# Nanobody variants against a bacterial Dabb family protein

The target, a bacterial Dabb family protein: MIYHQVRLALRPDAPADQVQHVLGLMRELGDKLDVVEYHLVGRDLSDDFEYGAIYALKDVDAYRTYMYDPLHRQIDSLGLPLVANMTSHDLTDDPDPEIDAKIAQVHSDRFTDHPELLDLVGGLGSYEGSGVPDGDAPKSA

The starting nanobody, numbered sequentially along its chain: QVQLVESGGGLVQVGGSLRLSCVVSGSINVLLKVGWYRQAPGKRREMVADIFIGGNANYAGSVKGRFTISRDNAKKTSYLQMNNVKPEDTGVYYCRLNFFGTYWGQGTQVTVSS

Structure prediction before any mutation:
């Protein structure tokens, strides 16, 4: 299983109706796709983020199907302009020692296939990705 | 599959300047966040600077105002300009890439001599 998690901090000027529309699309994506075994789209109860989502995916093939769905791309196009900061975190119990490289390859392929995503992600103030620790050094603020 | 290659390390006099480069090659085509870390003998590896794909940069307090991190997305390269170097800047400098995973270079030695 791969549990794909996102945490979202909105821009101060993000229109509330557009935010609720995108959250609705995120729920619809979880309902639509058979490869999503569980999903949650809701409030993040931290001081730093406002909303988040979890999508449970069986394996890397399911992860790729989820990432490549046209609705996921629509969510990116409508949603990323509303976001100031986000995190993307994958948690897994899969014993494959190369699963992190395979997940990274899904994202690399997706940026190659849809280069407009580069501009959308570049508009974020920050984007913390991966389920891999930063090593021994602290992150900068 | 993914390689980070540091270059530009060496011997530099106190108060001098040095420019480090990190070239990313392989299957990753987007440098989401690139950073520079350093390790002095007997010390833990510490963050020096990082830069997000959108251009926001962060610095350790000990190097702020002296070092500048930059990036060239087309060349998949990060640069660390080290100005007014001090003996405490001596160490092995590692490039780090964050892209749905963490990747490290092998490091390049910087030695500041008086």
């Amino acid at each position: 299983m791969i549990y794909h998690q996102v945490r979202l901090a909105l821009r101060p000027d993000a229109p509330a109706d557009q935010v609720q529309h995108v959250l609705g699309l995120m729920r619809e994506l979880g309902d639509k796709l058979d490869v999503v075994e569980y999903h949650l789209v809701g409030r993040d109860l931290s001081d730093d983020f406002e909303y988040g989502a979890i999508y449970a995916l069986k394996d890397v093939d399911a992860y790729r199907t989820y990432m490549y769905d046209p609705l996921h791309r629509q969510i990116d196009s409508l949603g990323l302009p509303l976001v100031a900061n986000m995190t993307s975190h994958d948690l897994t119990d899969d014993p494959d020692p190369e699963i992190d490289a395979k997940i990274a390859q899904v994202h690399s392929d997706r940026f190659t296939d849809h280069p407009e995503l580069l501009d959308l992600v570049g508009g974020l103030g920050s984007y913390e990705g991966s389920g891999v620790p930063d090593g021994d050094a602290p992150k900068s603020a | 599959q993914v390689q980070l290659v540091e270059s530009g390390g060496g011997l530099v006099q106190v108060g001098g300047s040095l420019r480090l480069s990190c070239v990313v090659s392989g299957s990753i085509n987007v440098l989401l966040k690139v950073g520079w870390y350093r390790q002095a003998p007997g010390k833990r590896r510490e963050m020096v600077a990082d830069i997000f794909i959108g251009g926001n940069a962060n610095y350790a307090g000990s190097v702020k105002g002296r070092f500048t991190i930059s990036r060239d997305n087309a060349k998949k390269t990060s640069y660390l300009q080290m100005n007014n170097v001090k003996p405490e800047d001596t160490g092995v400098y590692y490039c780090r890439l964050n892209f749905f995973g963490t990747y490290w270079g092998q490091g390049t030695q910087v030695t500041v001599s008086s």

Every structure here, and every gain, loss or neutral effect, is computed rather than measured.

## 1. Phe99Met

What is Phe99Met predicted to do to the interaction with the target?

It loosens it. In CDR3, Phe99 lies against the target's helical Ala104, His107, Ser108 and Phe111, whereas the methionine variant cannot be placed reliably. A flat ring probably covers this surface better than a flexible chain.

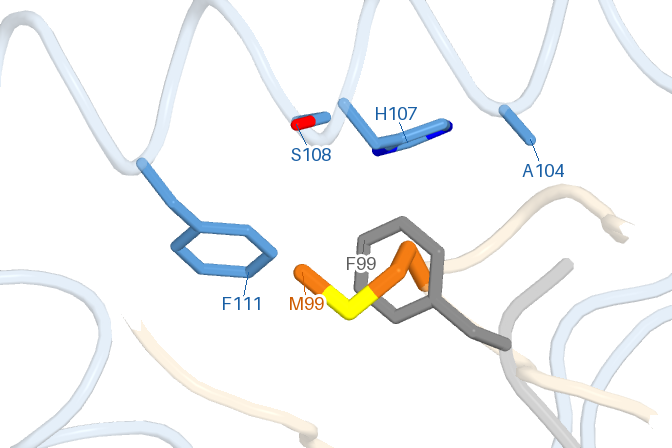
Phe99Met, with the old side chain gray, the new one orange, and target Ala104, His107, Ser108 and Phe111 blue. Throughout, dashed lines are the polar contacts of just the one model drawn; the text goes by what most predictions agree on, which may be fewer bonds.

## 2. Asn56Lys

Does the Asn56Lys variant lose or gain predicted affinity relative to the starting design?

Neither. CDR2's Asn56 hydrogen-bonds to the backbone of target Gly125, which lysine only grazes, so that bond seems to contribute little. Asparagine stays.

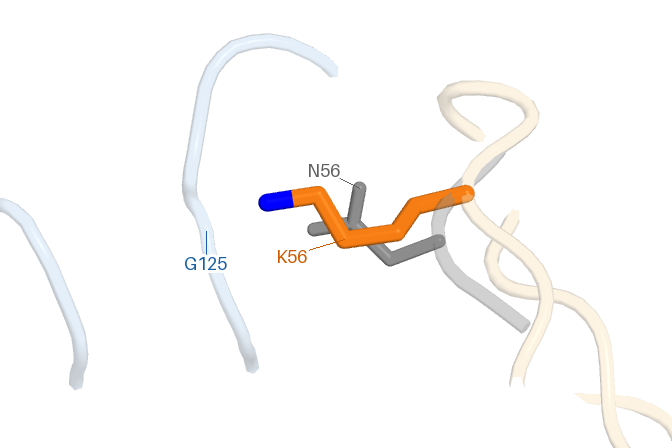
Asn56Lys beside target Gly125.

## 3. Ile53His/Thr102Phe

Weaker or stronger in the model: the binder with Ile53His/Thr102Phe?

Much weaker. Ile53 in CDR2 brushes target Leu118, Val121 and Gly122, while Thr102 in CDR3 brushes target Ser130 and Val132. The variant has no dependable pose. Polarity near a hydrophobic patch or bulk beside the target's loop could be responsible.

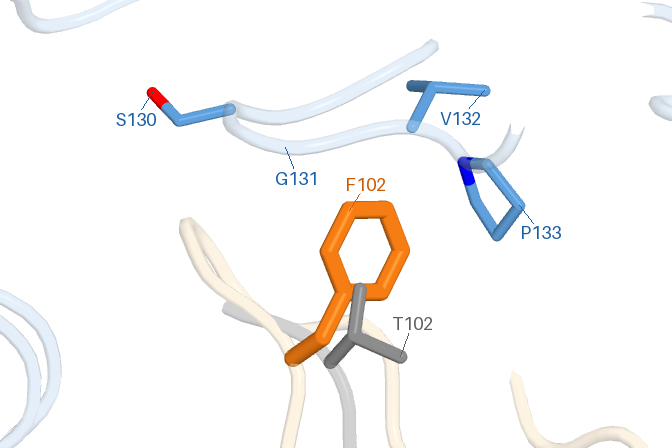
Thr102Phe with target Ser130, Gly131, Val132 and Pro133.

## 4. Tyr103Ala

In the computational model, does Tyr103Ala tighten or loosen the complex?

It loosens the complex and leaves the pose uncertain. The binder's Tyr103 hardly reaches target Ala104, so direct contacts do not explain the loss. The ring may support CDR3 itself.

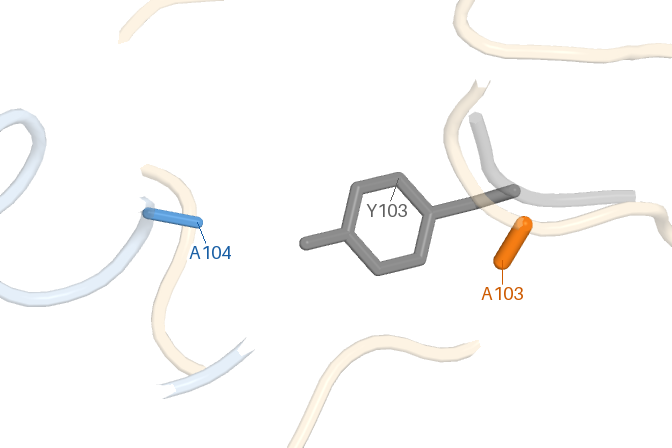
Tyr103Ala, laid onto the earlier pose, near target Ala104.

## 5. Phe52Ile/Gly101Leu

What is Phe52Ile/Gly101Leu expected to do to the interaction?

Nothing notable. CDR2's Phe52 contacts target Leu124, Ser126 and Tyr127, of which isoleucine keeps only Ser126. In CDR3, Leu101 rests on target Asp100, where glycine merely skimmed target Ser130. Gains and losses, including shuffled hydrogen bonds elsewhere, may cancel. The starting design remains the current lead.

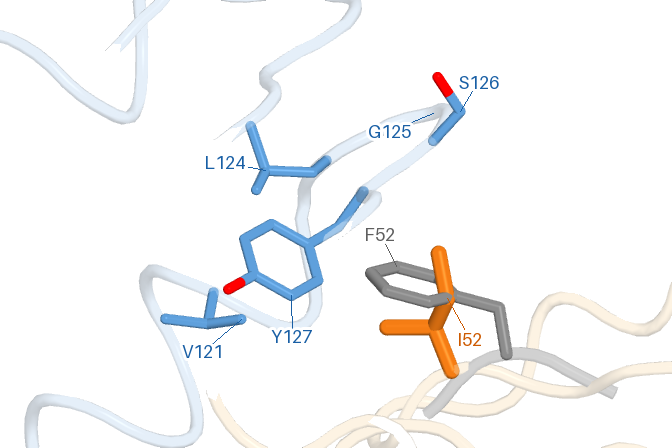
Phe52Ile with target Val121, Leu124, Ser126 and Tyr127.

## 6. Ile28Arg/Leu32Ile

Does Ile28Arg/Leu32Ile lose or gain computed affinity relative to the current lead?

It loses a great deal. In CDR1, Ile28 lightly touches target Ser108 and Leu32 leans on target Tyr127. No convincing complex emerges after mutation. Either the added charge or the altered branching might spoil the fit.

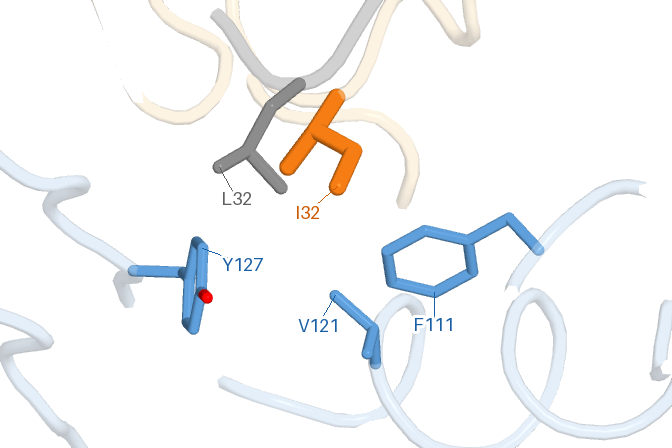
Leu32Ile with target Phe111, Val121 and Tyr127.

## 7. Phe100Leu

Is the binder with Phe100Leu predicted to be weaker or stronger?

Far weaker. CDR3's Phe100 sits against the rings of target His107 and Tyr127, and with leucine the model finds no reliable pose. Hydrophobicity alone seems insufficient here, perhaps because the site needs a broad, flat side chain.

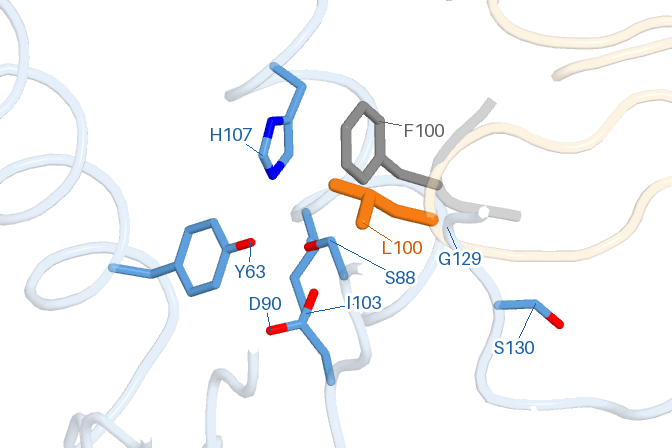
Phe100Leu with target residues including Tyr63, Ile103, His107 and Ser130.

## 8. Arg96Lys/Phe100Trp

Does Arg96Lys/Phe100Trp tighten or loosen the modelled complex?

It tightens it, and this variant becomes the current lead. In CDR3, Lys96 keeps arginine's salt bridge to target Asp134 and adds a hydrogen bond to the backbone of target Gly135. Trp100 gives up phenylalanine's contact with target Tyr127 but spans the target's Ala104, His107, Phe111, Ser130 and Gly131. It hydrogen-bonds to His107 and pairs backbone to backbone with Gly131.

The pose shifts, bringing binder Leu32 and Asn98 onto target Val132 and breaking the salt bridge from binder Lys33 to target Glu128. Tryptophan's larger ring and NH donor plausibly help bridge helix and loop, though neither mutation is tested alone.

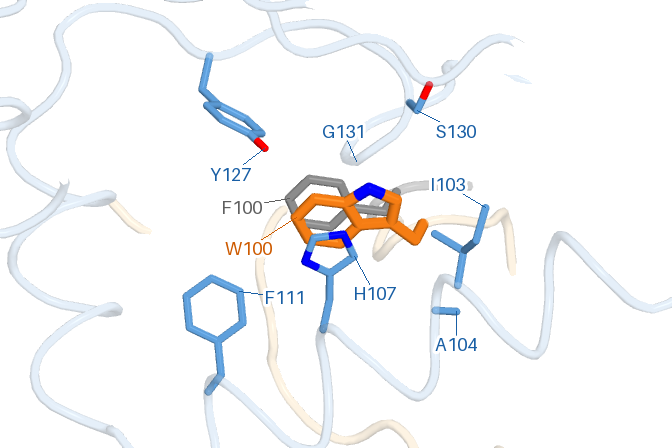
Phe100Trp with target Ala104, His107, Phe111, Ser130 and Gly131.

## 9. Asn98Met

What effect is Asn98Met predicted to have on the interaction?

It tightens it and is carried forward. This CDR3 position still contacts target Val132 and Pro133 but loses its hydrogen bond to the Pro133 backbone. Binder Phe99 gains a backbone hydrogen bond with target Gly131. A flexible, nonpolar chain probably fits valine and proline well enough to repay the lost bond.

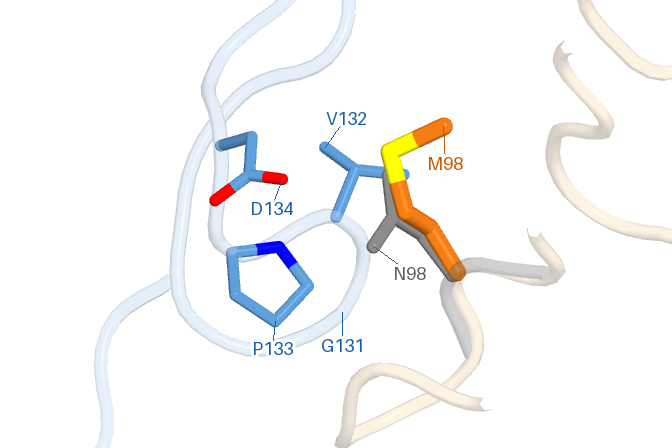
Asn98Met with target Gly131, Val132, Pro133 and Asp134.

## 10. Phe52Leu

Is Phe52Leu expected to lose or gain affinity against the current lead?

It loses heavily. Binder Phe52 now covers target Val121, Gly122 and Tyr127, while the leucine variant lacks a trustworthy pose. The ring appears important in this arrangement, although isoleucine was tolerated alongside Gly101Leu in the starting design.

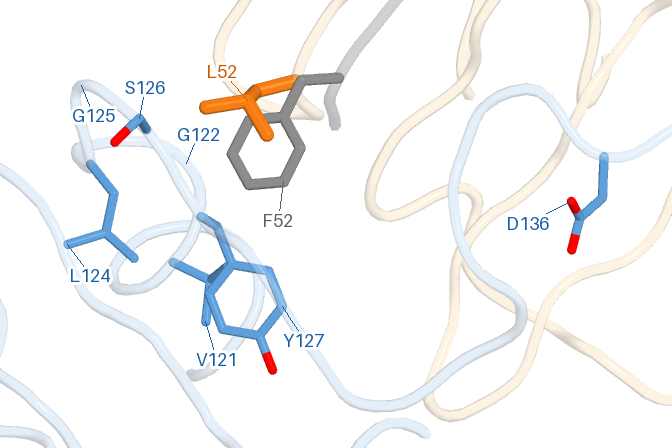
Phe52Leu with target residues including Val121, Gly122 and Tyr127.

## 11. Ala57Thr/Thr102Ser

Weaker or stronger, by prediction: the binder with Ala57Thr/Thr102Ser?

Stronger, and both mutations join the current lead. Position 57 in CDR2 makes no lasting target contact either way, and Ser102 grazes target Pro133 just as threonine did. Binder Lys96 gains a hydrogen bond to that proline's backbone, while binder Leu32 leaves target Gly131. The mutated residues' own contacts do not explain the gain.

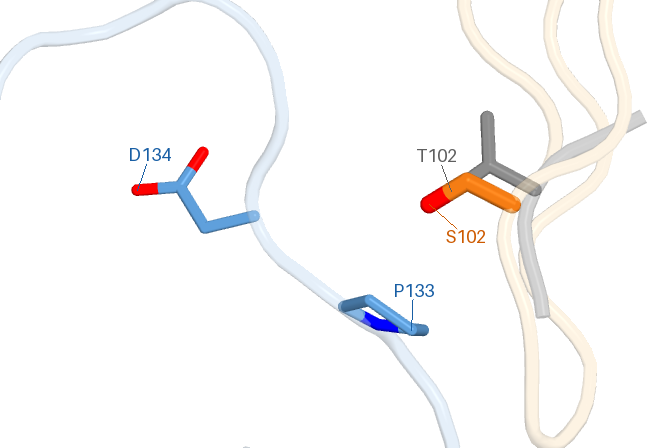
Thr102Ser near target Pro133 and Asp134.

## 12. Lys33Trp/Phe52Ile

In the model, does Lys33Trp/Phe52Ile tighten or loosen the complex?

It loosens it sharply. CDR1's Lys33 lies along target Val132 and binder Phe52 meets target Val121 and Tyr127, but the variant cannot be positioned with confidence. Crowding by tryptophan, loss of the phenyl ring, or both may be to blame.

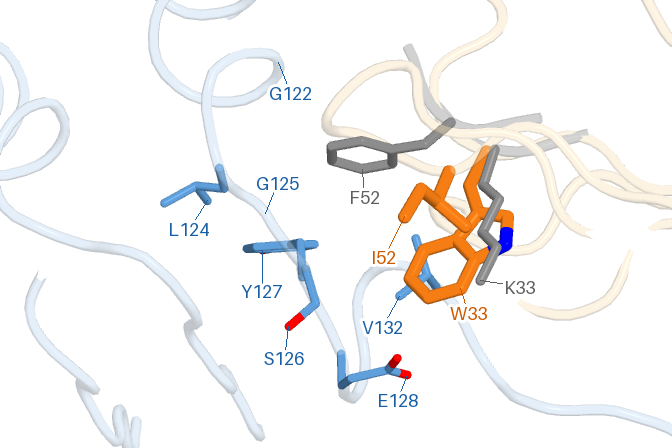
Lys33Trp/Phe52Ile, laid onto the earlier pose, with target residues including Tyr127 and Val132.

## 13. Lys96Arg/Met98Ser

What does Lys96Arg/Met98Ser do to the computed interaction?

It loosens it. Arg96 keeps lysine's hydrogen bond to the backbone of target Pro133 and touches target Asp134. Ser98 also bonds to that backbone but retains only methionine's Val132 packing. Binder Phe99 loses its bond to target Gly131, and framework Tyr37 and Trp104 leave target Asp136. Reduced nonpolar coverage may contribute, but the mutations' effects cannot be separated.

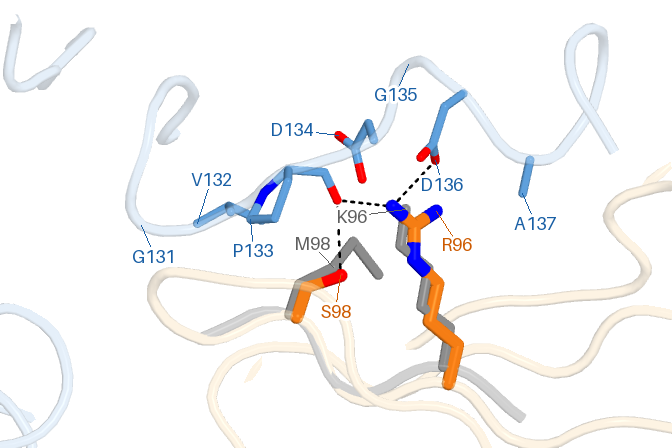
Lys96Arg/Met98Ser along the target loop from Gly131 to Ala137.

## 14. Met98Leu

Does the Met98Leu variant lose or gain predicted affinity?

It loses substantially. Leucine keeps target Val132 but lets go of Pro133, and the pose moves. CDR1 gains contacts with the target's helix, while binder Leu32 and Lys33 leave target Val132 and binder Tyr37 leaves target Asp136. Methionine's unbranched reach seems to matter beyond its hydrophobicity.

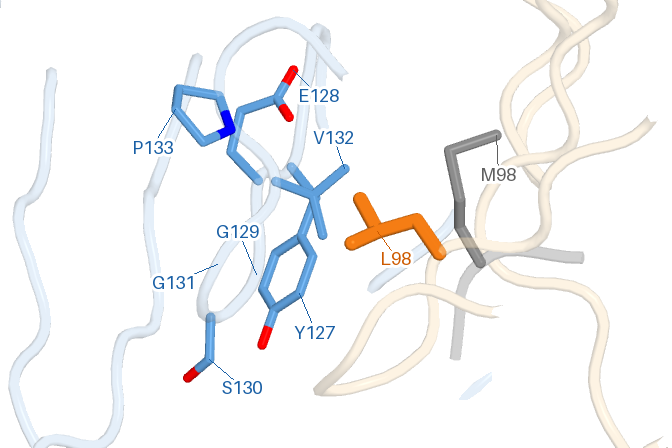
Met98Leu with target residues including Gly131, Val132 and Pro133.

## 15. Ile28Leu/Phe99Arg

Weaker or stronger in the model: the binder with Ile28Leu/Phe99Arg?

Much weaker. Binder Ile28 rests on target Ala104, while binder Phe99 covers target His107, Ser108 and Phe111 and bonds to the backbone of target Gly131. The variant yields no credible pose. Losing the ring is a likely cause, given Phe99Met, but Ile28Leu could contribute.

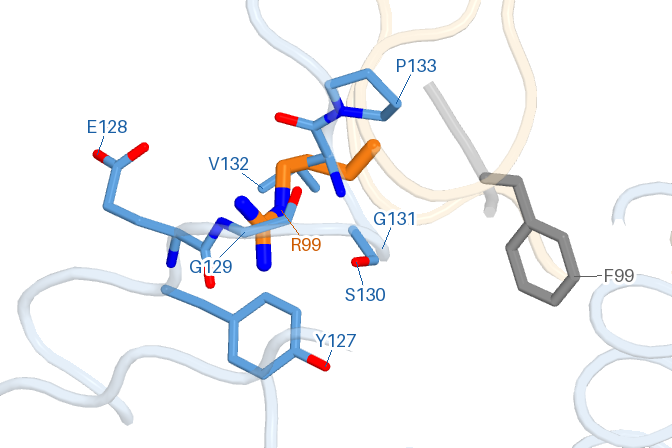
Phe99Arg, laid onto the earlier pose, with target residues Tyr127 through Pro133.

## 16. Phe52Gly/Lys96Arg

Does Phe52Gly/Lys96Arg tighten or loosen the predicted complex?

It loosens it greatly. Glycine abandons Phe52's contacts with target Val121 and Tyr127. Arg96 forms a salt bridge with target Asp134, and its hydrogen bond moves from the target's Pro133 backbone to that of Val132. The binder shifts, pulling its Leu32 and Lys33 off target Val132. The salt bridge apparently cannot offset the lost packing.

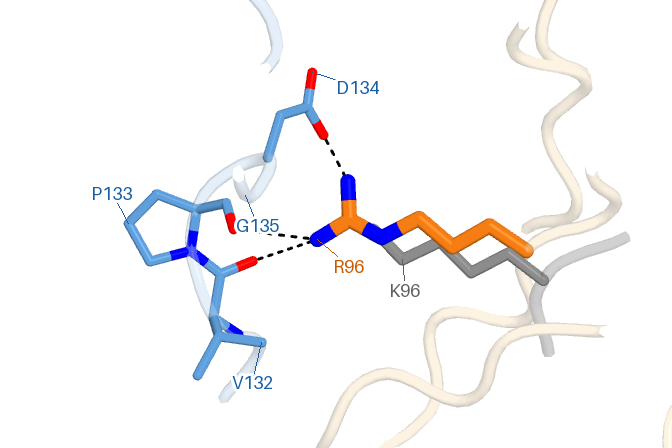
Lys96Arg with target Val132, Pro133, Asp134 and Gly135.

## 17. Met98Asn/Trp100Tyr

What is Met98Asn/Trp100Tyr predicted to do to the interaction?

It loosens it considerably. Asn98 keeps the contacts with target Val132 and Pro133 and regains its bond to the Pro133 backbone. Tyr100 hydrogen-bonds to target Tyr127 instead of His107 and loses tryptophan's packing against target Ile103, Phe111 and Ser130. Restoring asparagine undoes an earlier improvement, and the smaller ring probably adds to the cost.

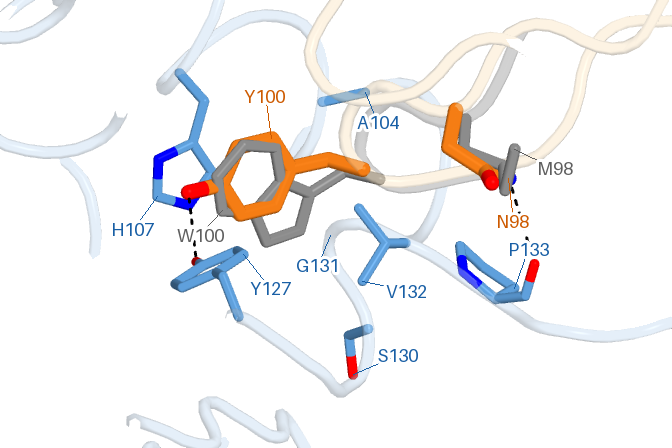
Met98Asn/Trp100Tyr with target Ala104, His107, Tyr127, Gly131, Val132 and Pro133.

## 18. Gly101Asn/Ser102Thr

Does Gly101Asn/Ser102Thr lose or gain computed affinity relative to the current lead?

It loses a lot. Both CDR3 positions previously skimmed target Pro133. Asn101 now brushes the target's Asp100, Ala101, Ala104 and Ser130, and Thr102 its Ser130, Gly131 and Val132. The pose shifts, and binder Ile28, Leu32 and Lys33 lose packing contacts. Small residues may let CDR3 settle in this pose, although the starting design tolerated Leu101 alongside Phe52Ile.

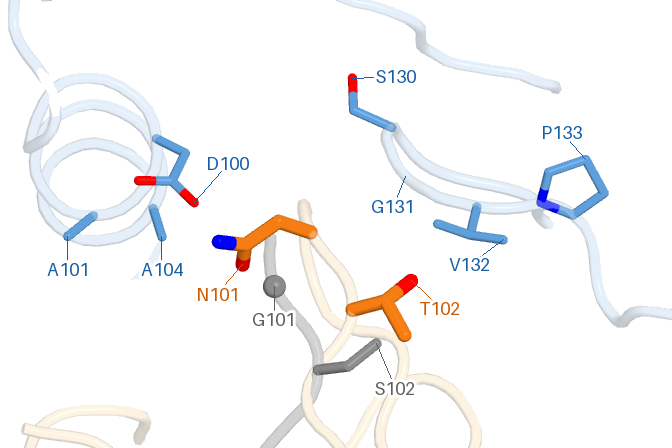
Gly101Asn/Ser102Thr with target Asp100, Ala101, Ala104 and Ser130 through Pro133.

## What this target wants from a binder

The best design carries Ala57Thr/Arg96Lys/Asn98Met/Phe100Trp/Thr102Ser. It is predicted to bind far better than the start, with a confidently modelled interface.

Its sequence: QVQLVESGGGLVQVGGSLRLSCVVSGSINVLLKVGWYRQAPGKRREMVADIFIGGNTNYAGSVKGRFTISRDNAKKTSYLQMNNVKPEDTGVYYCKLMFWGSYWGQGTQVTVSS

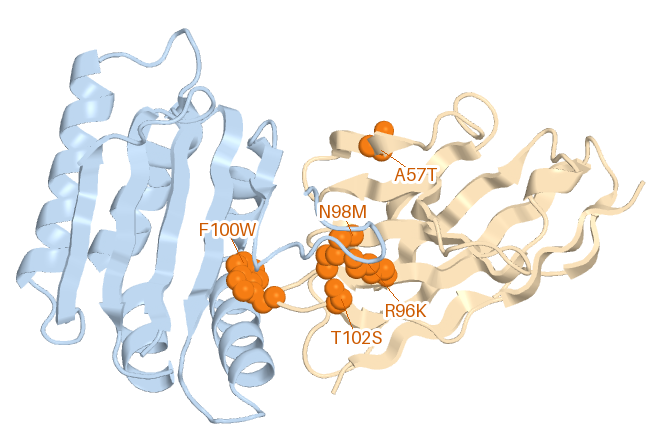
The final complex, with the target pale blue, the binder pale orange, and side chains that differ from the start as orange spheres.

The predictions favor a CDR3 that bridges the target's helix around His107 and its loop from Ser130 to Pro133. That calls for phenylalanine at binder position 99 and a large, hydrogen-bonding tryptophan at 100, both pairing their backbones with target Gly131. Position 98 does best with flexible, nonpolar methionine across target Val132 and Pro133. Lys96 donates a hydrogen bond to the same loop, though its advantage over arginine is never isolated.

Around this core, the predictions favor aromatic Phe52 against target Val121 and Tyr127, and the retention of Leu32 and Lys33 against target Val132. Small Gly101 and Ser102 accompany the best pose, as does Thr57, and binder Tyr103 appears worth keeping. Position 56 tolerates lysine in the starting design.

The predictions disfavor replacing the rings at 52, 99 or 100 with leucine or methionine as tested here, and branching at 98. They also warn against accepting extra hydrogen bonds or salt bridges at the expense of close packing on the target's helix and loop.